Substitutions in a minibinder against a DUF1795 domain-containing protein

The target is a DUF1795 domain-containing protein from Micrococcus terreus.

Target sequence: MSSPTWQVPTDVPGWEPAILGENGVDQLADQDGCQYTATLNPAEPTPGVTDAEATEQLEQGYIWSFDPSQEPQHEQSRAAVRTPEEGTVEVRRVDTAHTDPAGEQYRSVMLLRVLSADSTQLSLLYTCPASTFDQAELDQLLSQTTLLGVEPSDL

Starting binder sequence: MKKTQPIALVEALSVMLYNPTEESIESIIEFLRKRVEETPDEELKKMFEKLLEKAKKKYEEIREALNQ

Structure prediction before any mutation:
Amino acid sequence: MSSPTWQVPTDVPGWEPAILGENGVDQLADQDGCQYTATLNPAEPTPGVTDAEATEQLEQGYIWSFDPSQEPQHEQSRAAVRTPEEGTVEVRRVDTAHTDPAGEQYRSVMLLRVLSADSTQLSLLYTCPASTFDQAELDQLLSQTTLLGVEPSDL
Amino acid sequence: MKKTQPIALVEALSVMLYNPTEESIESIIEFLRKRVEETPDEELKKMFEKLLEKAKKKYEEIREALNQ
């Protein structure tokens, strides 16, 4: 293992792997239409930009990627993802409620971070139809997810 | 239900397009091309096609910057 990697749970009842390790993407799906997606890809560090600044730019880019017709409602906060030995990496969290073109309501929680020392950008995303979104389910998935190959760090 | 997976992928891949290396953007484009080709539902296919076009524009931006 020569770079950061997500370790996602693969035997959670009611969840099935949909994508495992394809081009930096892992995805699990449940029976209720929820998707849990982890991404990680090589990124160019920007000289003179801190991880906090780069992560804020990534967060803004994500927020701006939503089309106004989706009527997105975003709430920004901070969170952490687990590393081995009870360590953490601080991330930005964006909770989004939005509508698809057919009028269906969705809720997403996006956790995102730039790790300049590792030349990496990463995310964890939980997206559901609004009717099946379950915070306790997300908390359980996060508790079983580990970011490998990085040092603990804060923003 | 069947629409959540493409929606989630579009959301997640938007993050991967922030500041990718040239090799990374090429990998994303390859991934998206396969999803477009393999997806039979026309609505879902169009979601991937839109993101693929965004990825191609990002790739051209990277290539142009390297020519500076």
């Amino acid at each position: 293992m020569s770079s950061p990697t997500w370790q996602v749970p693969t035997d959670v009842p009611g969840w099935e792997p949909a994508i495992l390790g394809e081009n930096g993407v892992d995805q699990l799906a449940d029976q209720d239409g929820c998707q849990y997606t982890a991404t990680l890809n090589p990124a160019e560090p920007t000289p003179g930009v801190t991880d906090a600044e780069a992560t804020e730019q990534l967060e803004q880019g994500y927020i701006w990627s939503f089309d106004p017709s989706q009527e997105p409602q975003h709430e920004q906060s901070r969170a952490a993802v687990r590393t081995p030995e009870e360590g953490t990496v601080e991330v930005r969290r964006v909770d989004t409620a939005h509508t698809d073109p057919a009028g269906e309501q969705y809720r997403s929680v996006m956790l995102l971070r730039v790790l300049s020392a590792d030349s990496t950008q990463l995310s964890l995303l939980y997206t559901c139809p609004a009717s099946t979104f379950d915070q306790a389910e997300l908390d359980q998935l996060l508790s079983q997810t580990t970011l490998l190959g990085v040092e603990p760090s804060d923003l | 239900m069947k629409k959540t997976q493409p929606i989630a992928l579009v959301e997640a891949l938007s993050v991967m397009l922030y500041n990718p290396t040239e090799e990374s953007i090429e990998s994303i484009i390859e991934f998206l091309r396969k999803r477009v080709e393999e997806t039979p539902d026309e609505e879902l296919k169009k979601m991937f096609e839109k993101l693929l076009e965004k990825a191609k524009k990002k790739y051209e931006e990277i290539r142009e910057a390297l020519n500076q």

All structures here are computed rather than measured, so every effect on binding is a prediction.

The first design combines Ala12→Phe, Val15→Asn and Met16→Leu in the binder's first helix, and is predicted to destabilize the complex greatly. In the starting binder, Ala12 rests on the target's Thr37, Val15 on its Leu58, Tyr62 and Met110, and Met16 on its Val25 and Thr39. The variant has no reliable pose. Crowding by phenylalanine or burial of polar asparagine could be responsible. The starting binder remains the current lead.

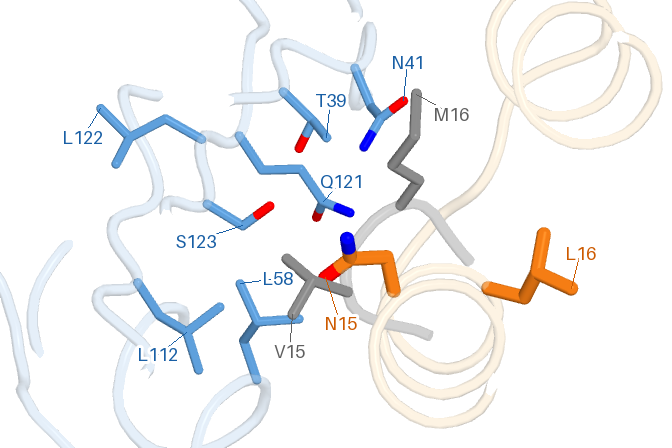
Val15→Asn and Met16→Leu near the target's Thr39, Asn41, Leu58 and Gln121, with old side chains gray, new ones orange and target residues blue. Each close-up shows one of several predicted models, with close polar atoms joined by dashes; the description keeps to bonds found in a majority of the models.

Ser14→Thr, Ser27→Gly and Ala65→Arg, one in each helix, are together predicted to stabilize the complex. Position 14 only grazes the target's Ser65 before and after, Gly27 uses its backbone to keep a hydrogen bond to the target's Asn23, and binder position 65 makes no lasting contact. These contacts do not explain the gain, and no single substitution can be credited. All three enter the current lead.

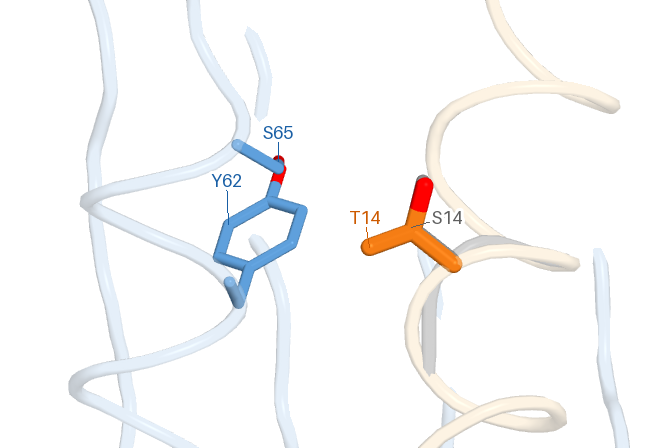
Ser14→Thr beside the target's Tyr62 and Ser65.

With Lys3→Asn, Glu11→Met and Met16→Leu in the first helix, the prediction is a much less stable complex. Asn3 loses the salt bridge to the target's Asp100. Met11 still packs against the target's Tyr62 and Phe66 but drops glutamate's hydrogen bonds to His98, Ser108 and Thr127. Branched Leu16 no longer reaches the target's Gly24 and Val25. Any of these losses could matter, and the substitutions are discarded.

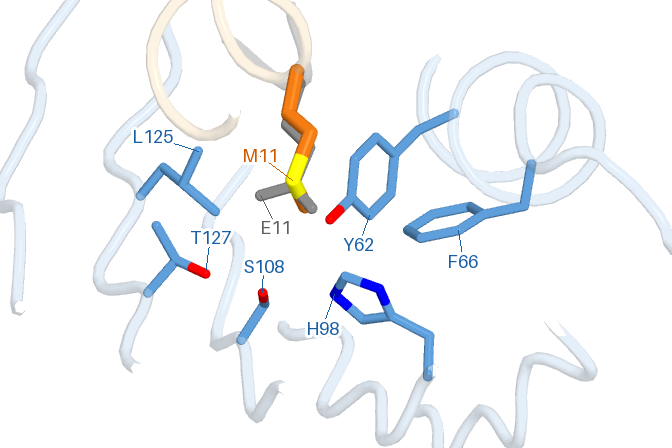
Glu11→Met among the target's Tyr62, Phe66, His98, Ser108 and Thr127.

Gln5→Glu and Ile7→Val in the first helix, with Pro20→Met in the following loop, are predicted to destabilize the complex severely. In the current lead, Gln5 hydrogen-bonds to the target's Gln27, Ile7 leans on its Tyr106, and Pro20 only brushes the surface. The variant cannot be placed with confidence, so the cause is unclear, though glutamate cannot donate a hydrogen bond as glutamine can. None is kept.

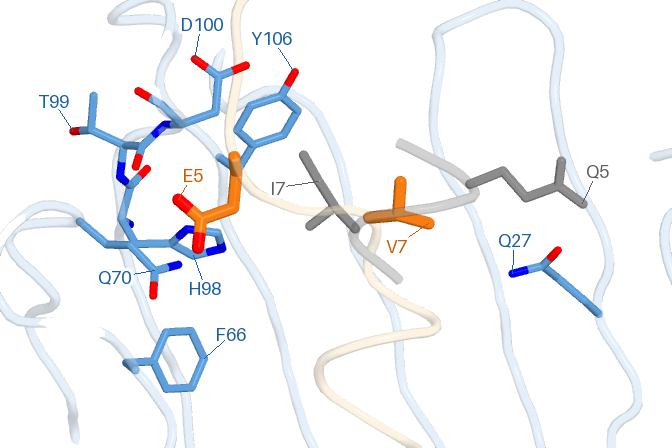
Gln5→Glu and Ile7→Val near the target's Gln27 and Tyr106, with the variant laid onto the earlier design's pose.

Another design pairs Ala12→Val and Leu17→Tyr in the first helix with Asn19→Tyr in the loop. A large destabilization is predicted, and it is set aside. Asn19 normally hydrogen-bonds to the target's Glu44 and Thr46, while Ala12 sits against Thr37 and Leu17 skims Gln121. All three replacements add bulk, which may explain why no dependable pose emerges.

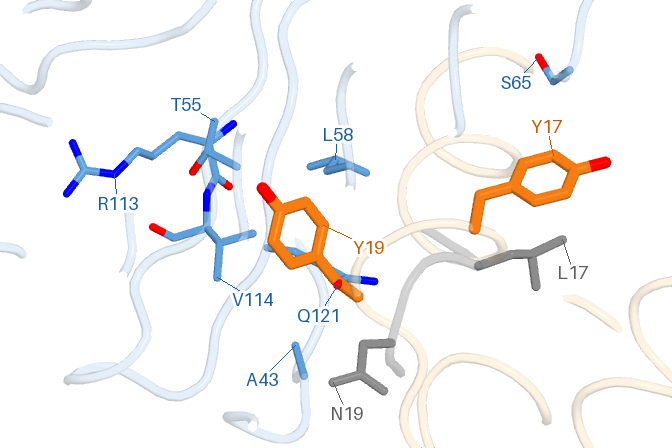
Asn19→Tyr and Leu17→Tyr near the target's Ala43, Leu58, Val114 and Gln121, with the variant laid onto the earlier design's pose.

Leu9→Ala, alone in the first helix, is predicted to destabilize the complex greatly. Leucine packs against the target's Ile19 and Gln27, and trimming it to a methyl group leaves the binding pose uncertain. This suggests that its hydrophobic bulk helps seat the helix. Leu9 stays.

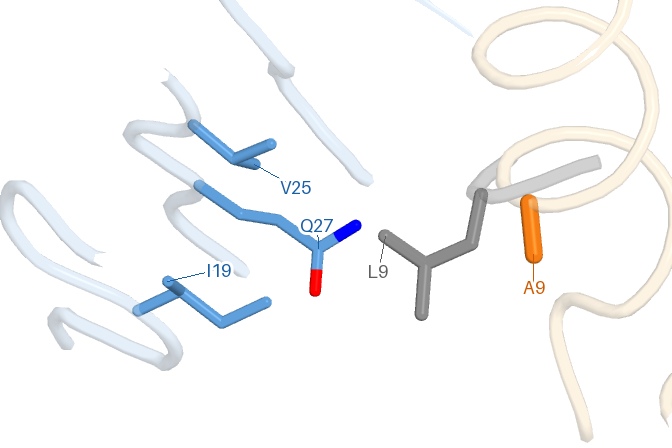
Leu9→Ala beside the target's Ile19, Val25 and Gln27.

Tyr18→His, at the end of the first helix, leaves predicted stability about the same. Tyrosine hydrogen-bonds to the target's Gln57 and packs against Gln57, Leu58, Val114 and Gln121. Histidine retains only the packing on Gln57 and Leu58, so a smaller polar ring appears sufficient. The current lead keeps tyrosine.

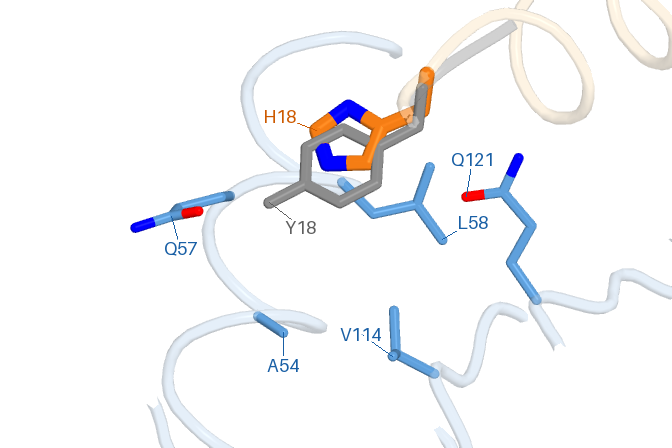
Tyr18→His among the target's Gln57, Leu58, Val114 and Gln121.

Tyr18→Phe, at the same position, is predicted to destabilize the complex and is not adopted. Phenylalanine packs on the target's Gln57, Leu58 and Gly61, without the hydrogen bond or the Val114 and Gln121 contacts. Histidine loses those too, so their absence is not the whole explanation. A ring with some polarity may better suit this mix of glutamines and hydrophobic residues.

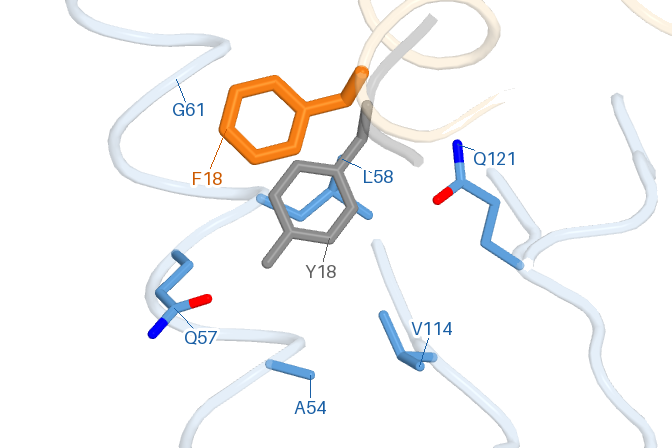
Tyr18→Phe near the target's Gln57, Leu58 and Gly61.

Combining Ile7→Val and Leu9→Phe in the first helix with Asn19→Ile in the loop gives a sharp predicted destabilization and no trustworthy pose. Valine shortens the side chain facing the target's Tyr106, phenylalanine enlarges the one facing its Ile19, and isoleucine has no polar group to offer the Glu44 backbone or Thr46. Their effects cannot be separated, and the current lead stands.

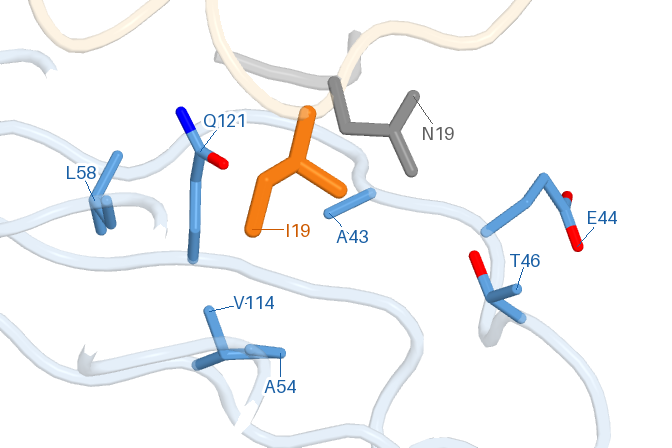
Asn19→Ile near the target's Glu44, Thr46 and Gln121.

Gly27→Asp, in the second helix, is predicted to destabilize the complex. Aspartate presses against the target's Asn23 where glycine made a backbone hydrogen bond, and binder Asn19 and Thr21 lose backbone bonds to the target's Gln121 and Pro42. Since serine and glycine both hydrogen-bond to Asn23, the site seems to prefer a small, uncharged residue. Gly27 is retained.

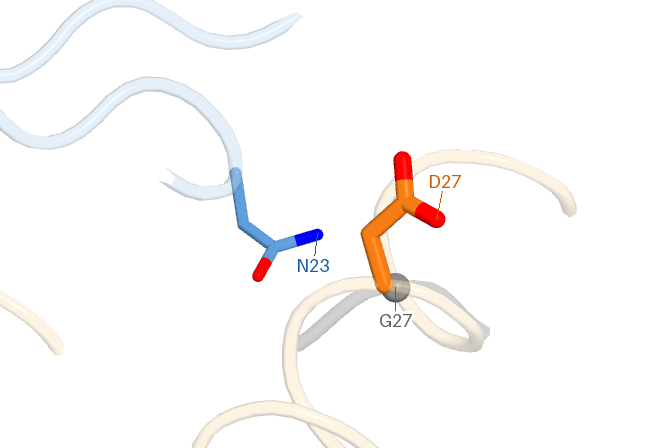
Gly27→Asp beside the target's Asn23.

Ala8→Gly, Ser24→Leu and Lys50→Ser, spread over the three helices, make the predicted complex far less stable. Gly8 trades packing on the target's Gln35 for a backbone hydrogen bond, and glycine tends to loosen helices. Leu24 touches the target's Asn41 but cannot reproduce serine's hydrogen bond, and Ser50 gives up a salt bridge to its Asp67. The loss may be shared, and none is carried forward.

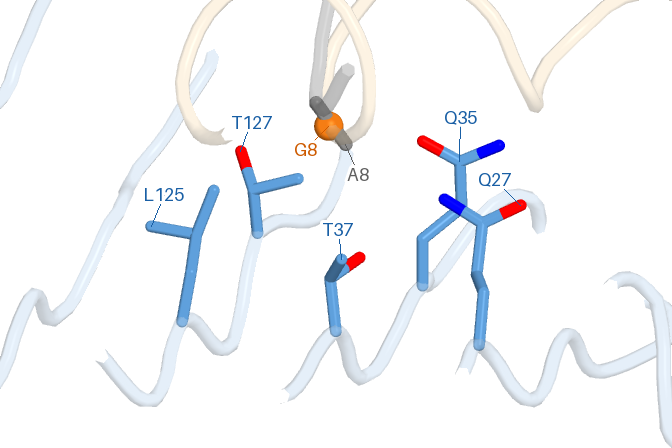
Ala8→Gly near the target's Gln35, Thr37 and Thr127.

Lys3→Asp, Ser24→Thr and Lys54→Leu, again one per helix, are predicted to destabilize the complex. Asp3 replaces a salt bridge to the target's Asp100 with a like charge. Thr24 keeps a hydroxyl, yet packs on the target's Pro42 instead of bonding to Asn41. Position 54 had little contact to lose, making the other two likelier causes. The current lead is unchanged.

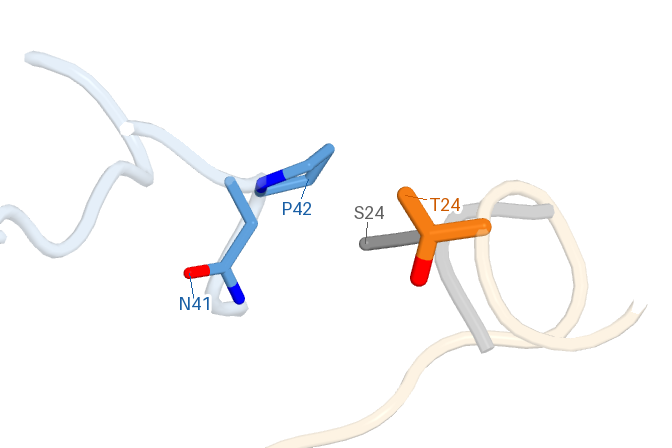
Ser24→Thr beside the target's Asn41 and Pro42.

Pro6→Val, early in the first helix, is predicted to stabilize the complex. Neither residue makes steady contact with the target, but the neighbors gain packing: binder Lys3 on the target's Asp100, Thr4 on Cys128 and Gln5 on Gln27. Replacing proline restores a backbone NH and removes a rigid ring, which may let this end of the helix settle closer. Val6 joins the current lead.

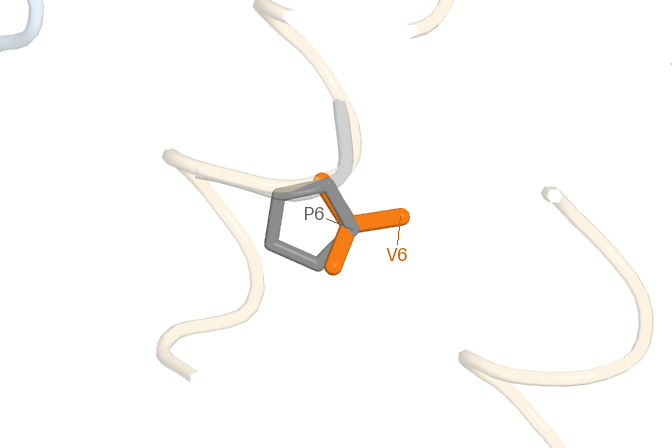
Pro6→Val, with no target residue close enough to be drawn.

For Glu11→Asp, midway along the first helix, the predicted stability is essentially unchanged. The shorter acid still touches the target's Tyr62 but loses Phe66 and the hydrogen bonds to His98, Ser108 and Thr127. Those bonds therefore seem less essential than they look, and may not explain the earlier result with Met11. Glutamate stays.

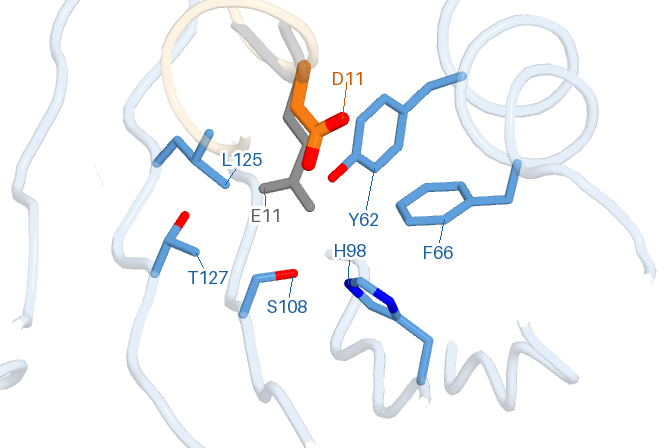
Glu11→Asp among the target's Tyr62, Phe66, His98, Ser108 and Thr127.

Lys3→Arg, Ala8→Glu and Leu13→Ile, all in the first helix, bring a predicted destabilization and are dropped. Arg3 preserves the salt bridge to the target's Asp100, and Ile13 grazes its Val25 as leucine did. Glu8 gains hydrogen bonds to the target's Thr37 and Thr127, but binder Glu11 loses Thr127 and Ala12 loses Thr37. Burying a charge and displacing neighbors may cost more than the new bonds return.

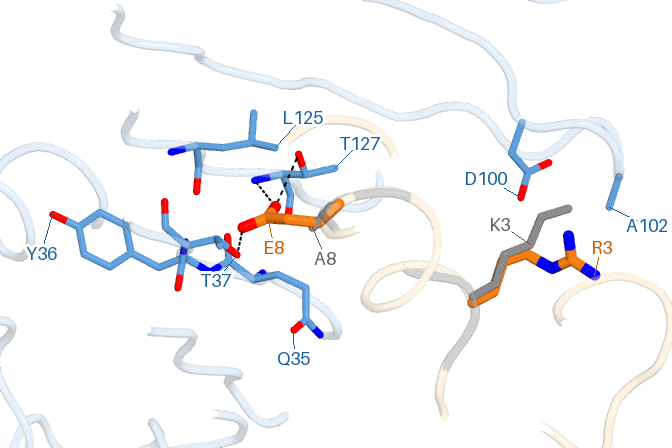
Ala8→Glu and Lys3→Arg near the target's Gln35, Thr37, Asp100 and Thr127.

Leu9→Ala in the first helix, with Phe31→Leu and Arg35→Lys in the second, is predicted to destabilize the complex heavily. Ala9 no longer reaches the target's Ile19, Leu31 loses the ring's packing on Glu22 and Val25, and Lys35 fails to keep arginine's salt bridge to Glu22. Ala9 was very costly alone in the previous lead, so this says little about the other two. All are discarded.

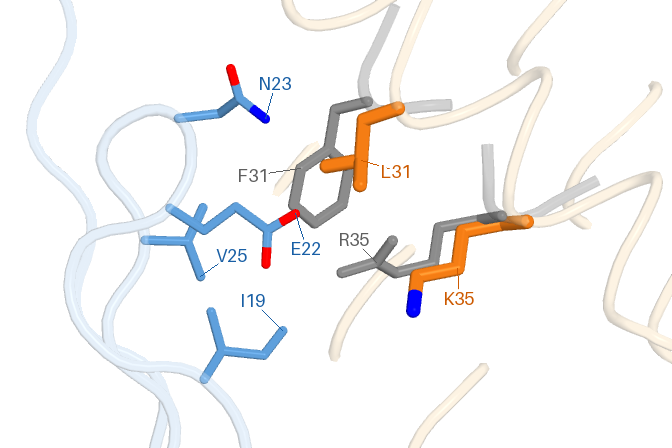
Phe31→Leu and Arg35→Lys near the target's Glu22, Asn23 and Val25.

A large predicted destabilization follows from Val15→Tyr in the first helix. Valine fits against the target's Leu58, Met110 and Ser123, with its backbone bonded to Gln121. Tyrosine keeps only Leu58, and binder Asn19 also loses its bond to Gln121. The ring is probably too large for this mostly hydrophobic pocket, and Val15 remains.

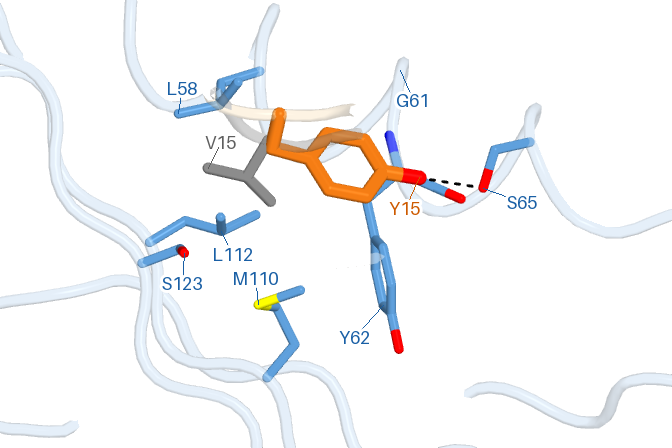
Val15→Tyr among the target's Leu58, Tyr62, Met110 and Ser123.

Pro20→Ala, in the loop between the first two helices, is predicted to neither stabilize nor destabilize the complex appreciably. Proline only skims the target's Asn41 to Glu44 stretch and Gln121, and alanine makes no lasting contact. The loop apparently does not depend on proline's rigidity, though the current lead keeps it.

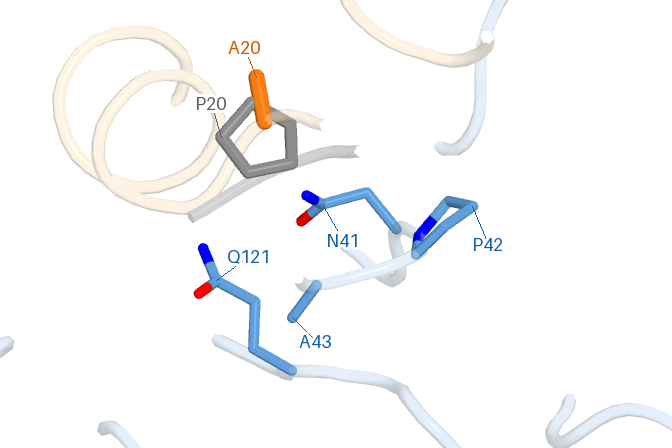
Pro20→Ala near the target's Asn41, Pro42, Ala43 and Gln121.

Ile7→Val and Glu11→Asp in the first helix, with Arg35→Glu in the second, are predicted to destabilize the complex greatly and are not kept. The binder shifts: Val7 leaves the target's Tyr106, Asp11 only brushes its Met110 and Leu125, and Glu35 loses the salt bridge to its Glu22. Asp11 was tolerated alone, which points to the shortened Val7, the reversed charge at 35, or the combination.

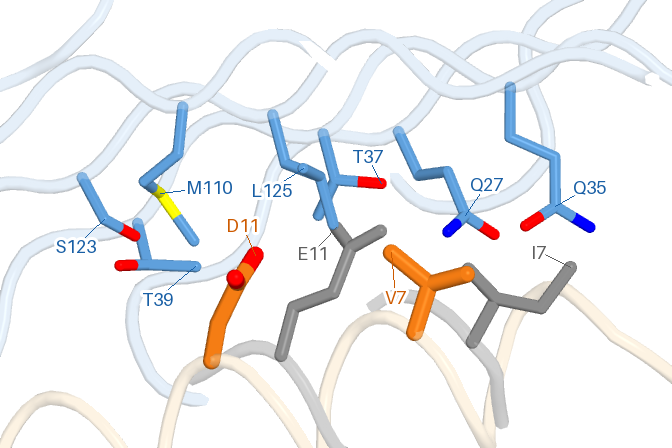
Glu11→Asp and Ile7→Val near the target's Gln27, Gln35, Met110 and Leu125, with the old binder laid onto the new pose.

The best design overall carries Pro6→Val, Ser14→Thr, Ser27→Gly and Ala65→Arg. It has a confidently modeled interface and is predicted to form a far more stable complex than the starting binder.

Final binder sequence: MKKTQVIALVEALTVMLYNPTEESIEGIIEFLRKRVEETPDEELKKMFEKLLEKAKKKYEEIRERLNQ

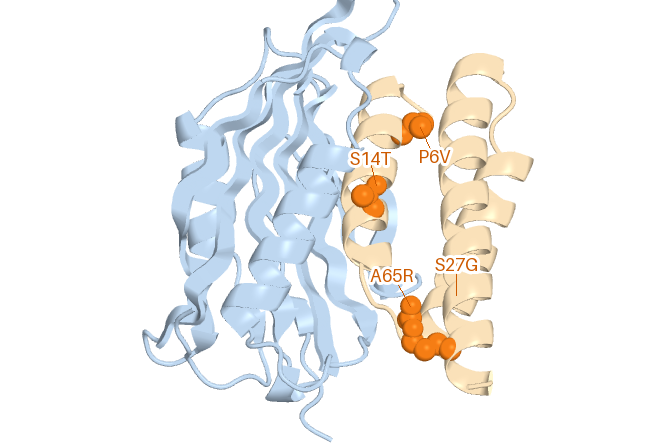
The whole final complex, with the target pale blue, the binder pale orange and side chains that differ from the start as orange spheres.

Against this target, the predictions favor a first helix that fits closely along the target's strands. The clearest preferences, from single substitutions, are leucine at binder position 9 for the target's Ile19, compact valine at 15 for its Leu58 and Met110 pocket, and a polar ring at 18 beside its Gln57. Position 27 favors a small, uncharged residue next to the target's Asn23, and position 6 favors valine over proline. Position 11 accepts either acid, and position 20 accepts alanine.

Evidence from combined substitutions is less direct, but supports keeping the binder's Ala8 and Ala12 small, Ile7, Met16 and Phe31 for packing, and Gln5, Asn19 and Ser24 for hydrogen bonds. It also favors keeping Lys3, Arg35 and Lys50 opposite the target's Asp100, Glu22 and Asp67. The changes to avoid are trimming Leu9, crowding the snug positions and placing acids against the target's own acids. Both predicted gains come from substitutions that leave the main contact side chains intact.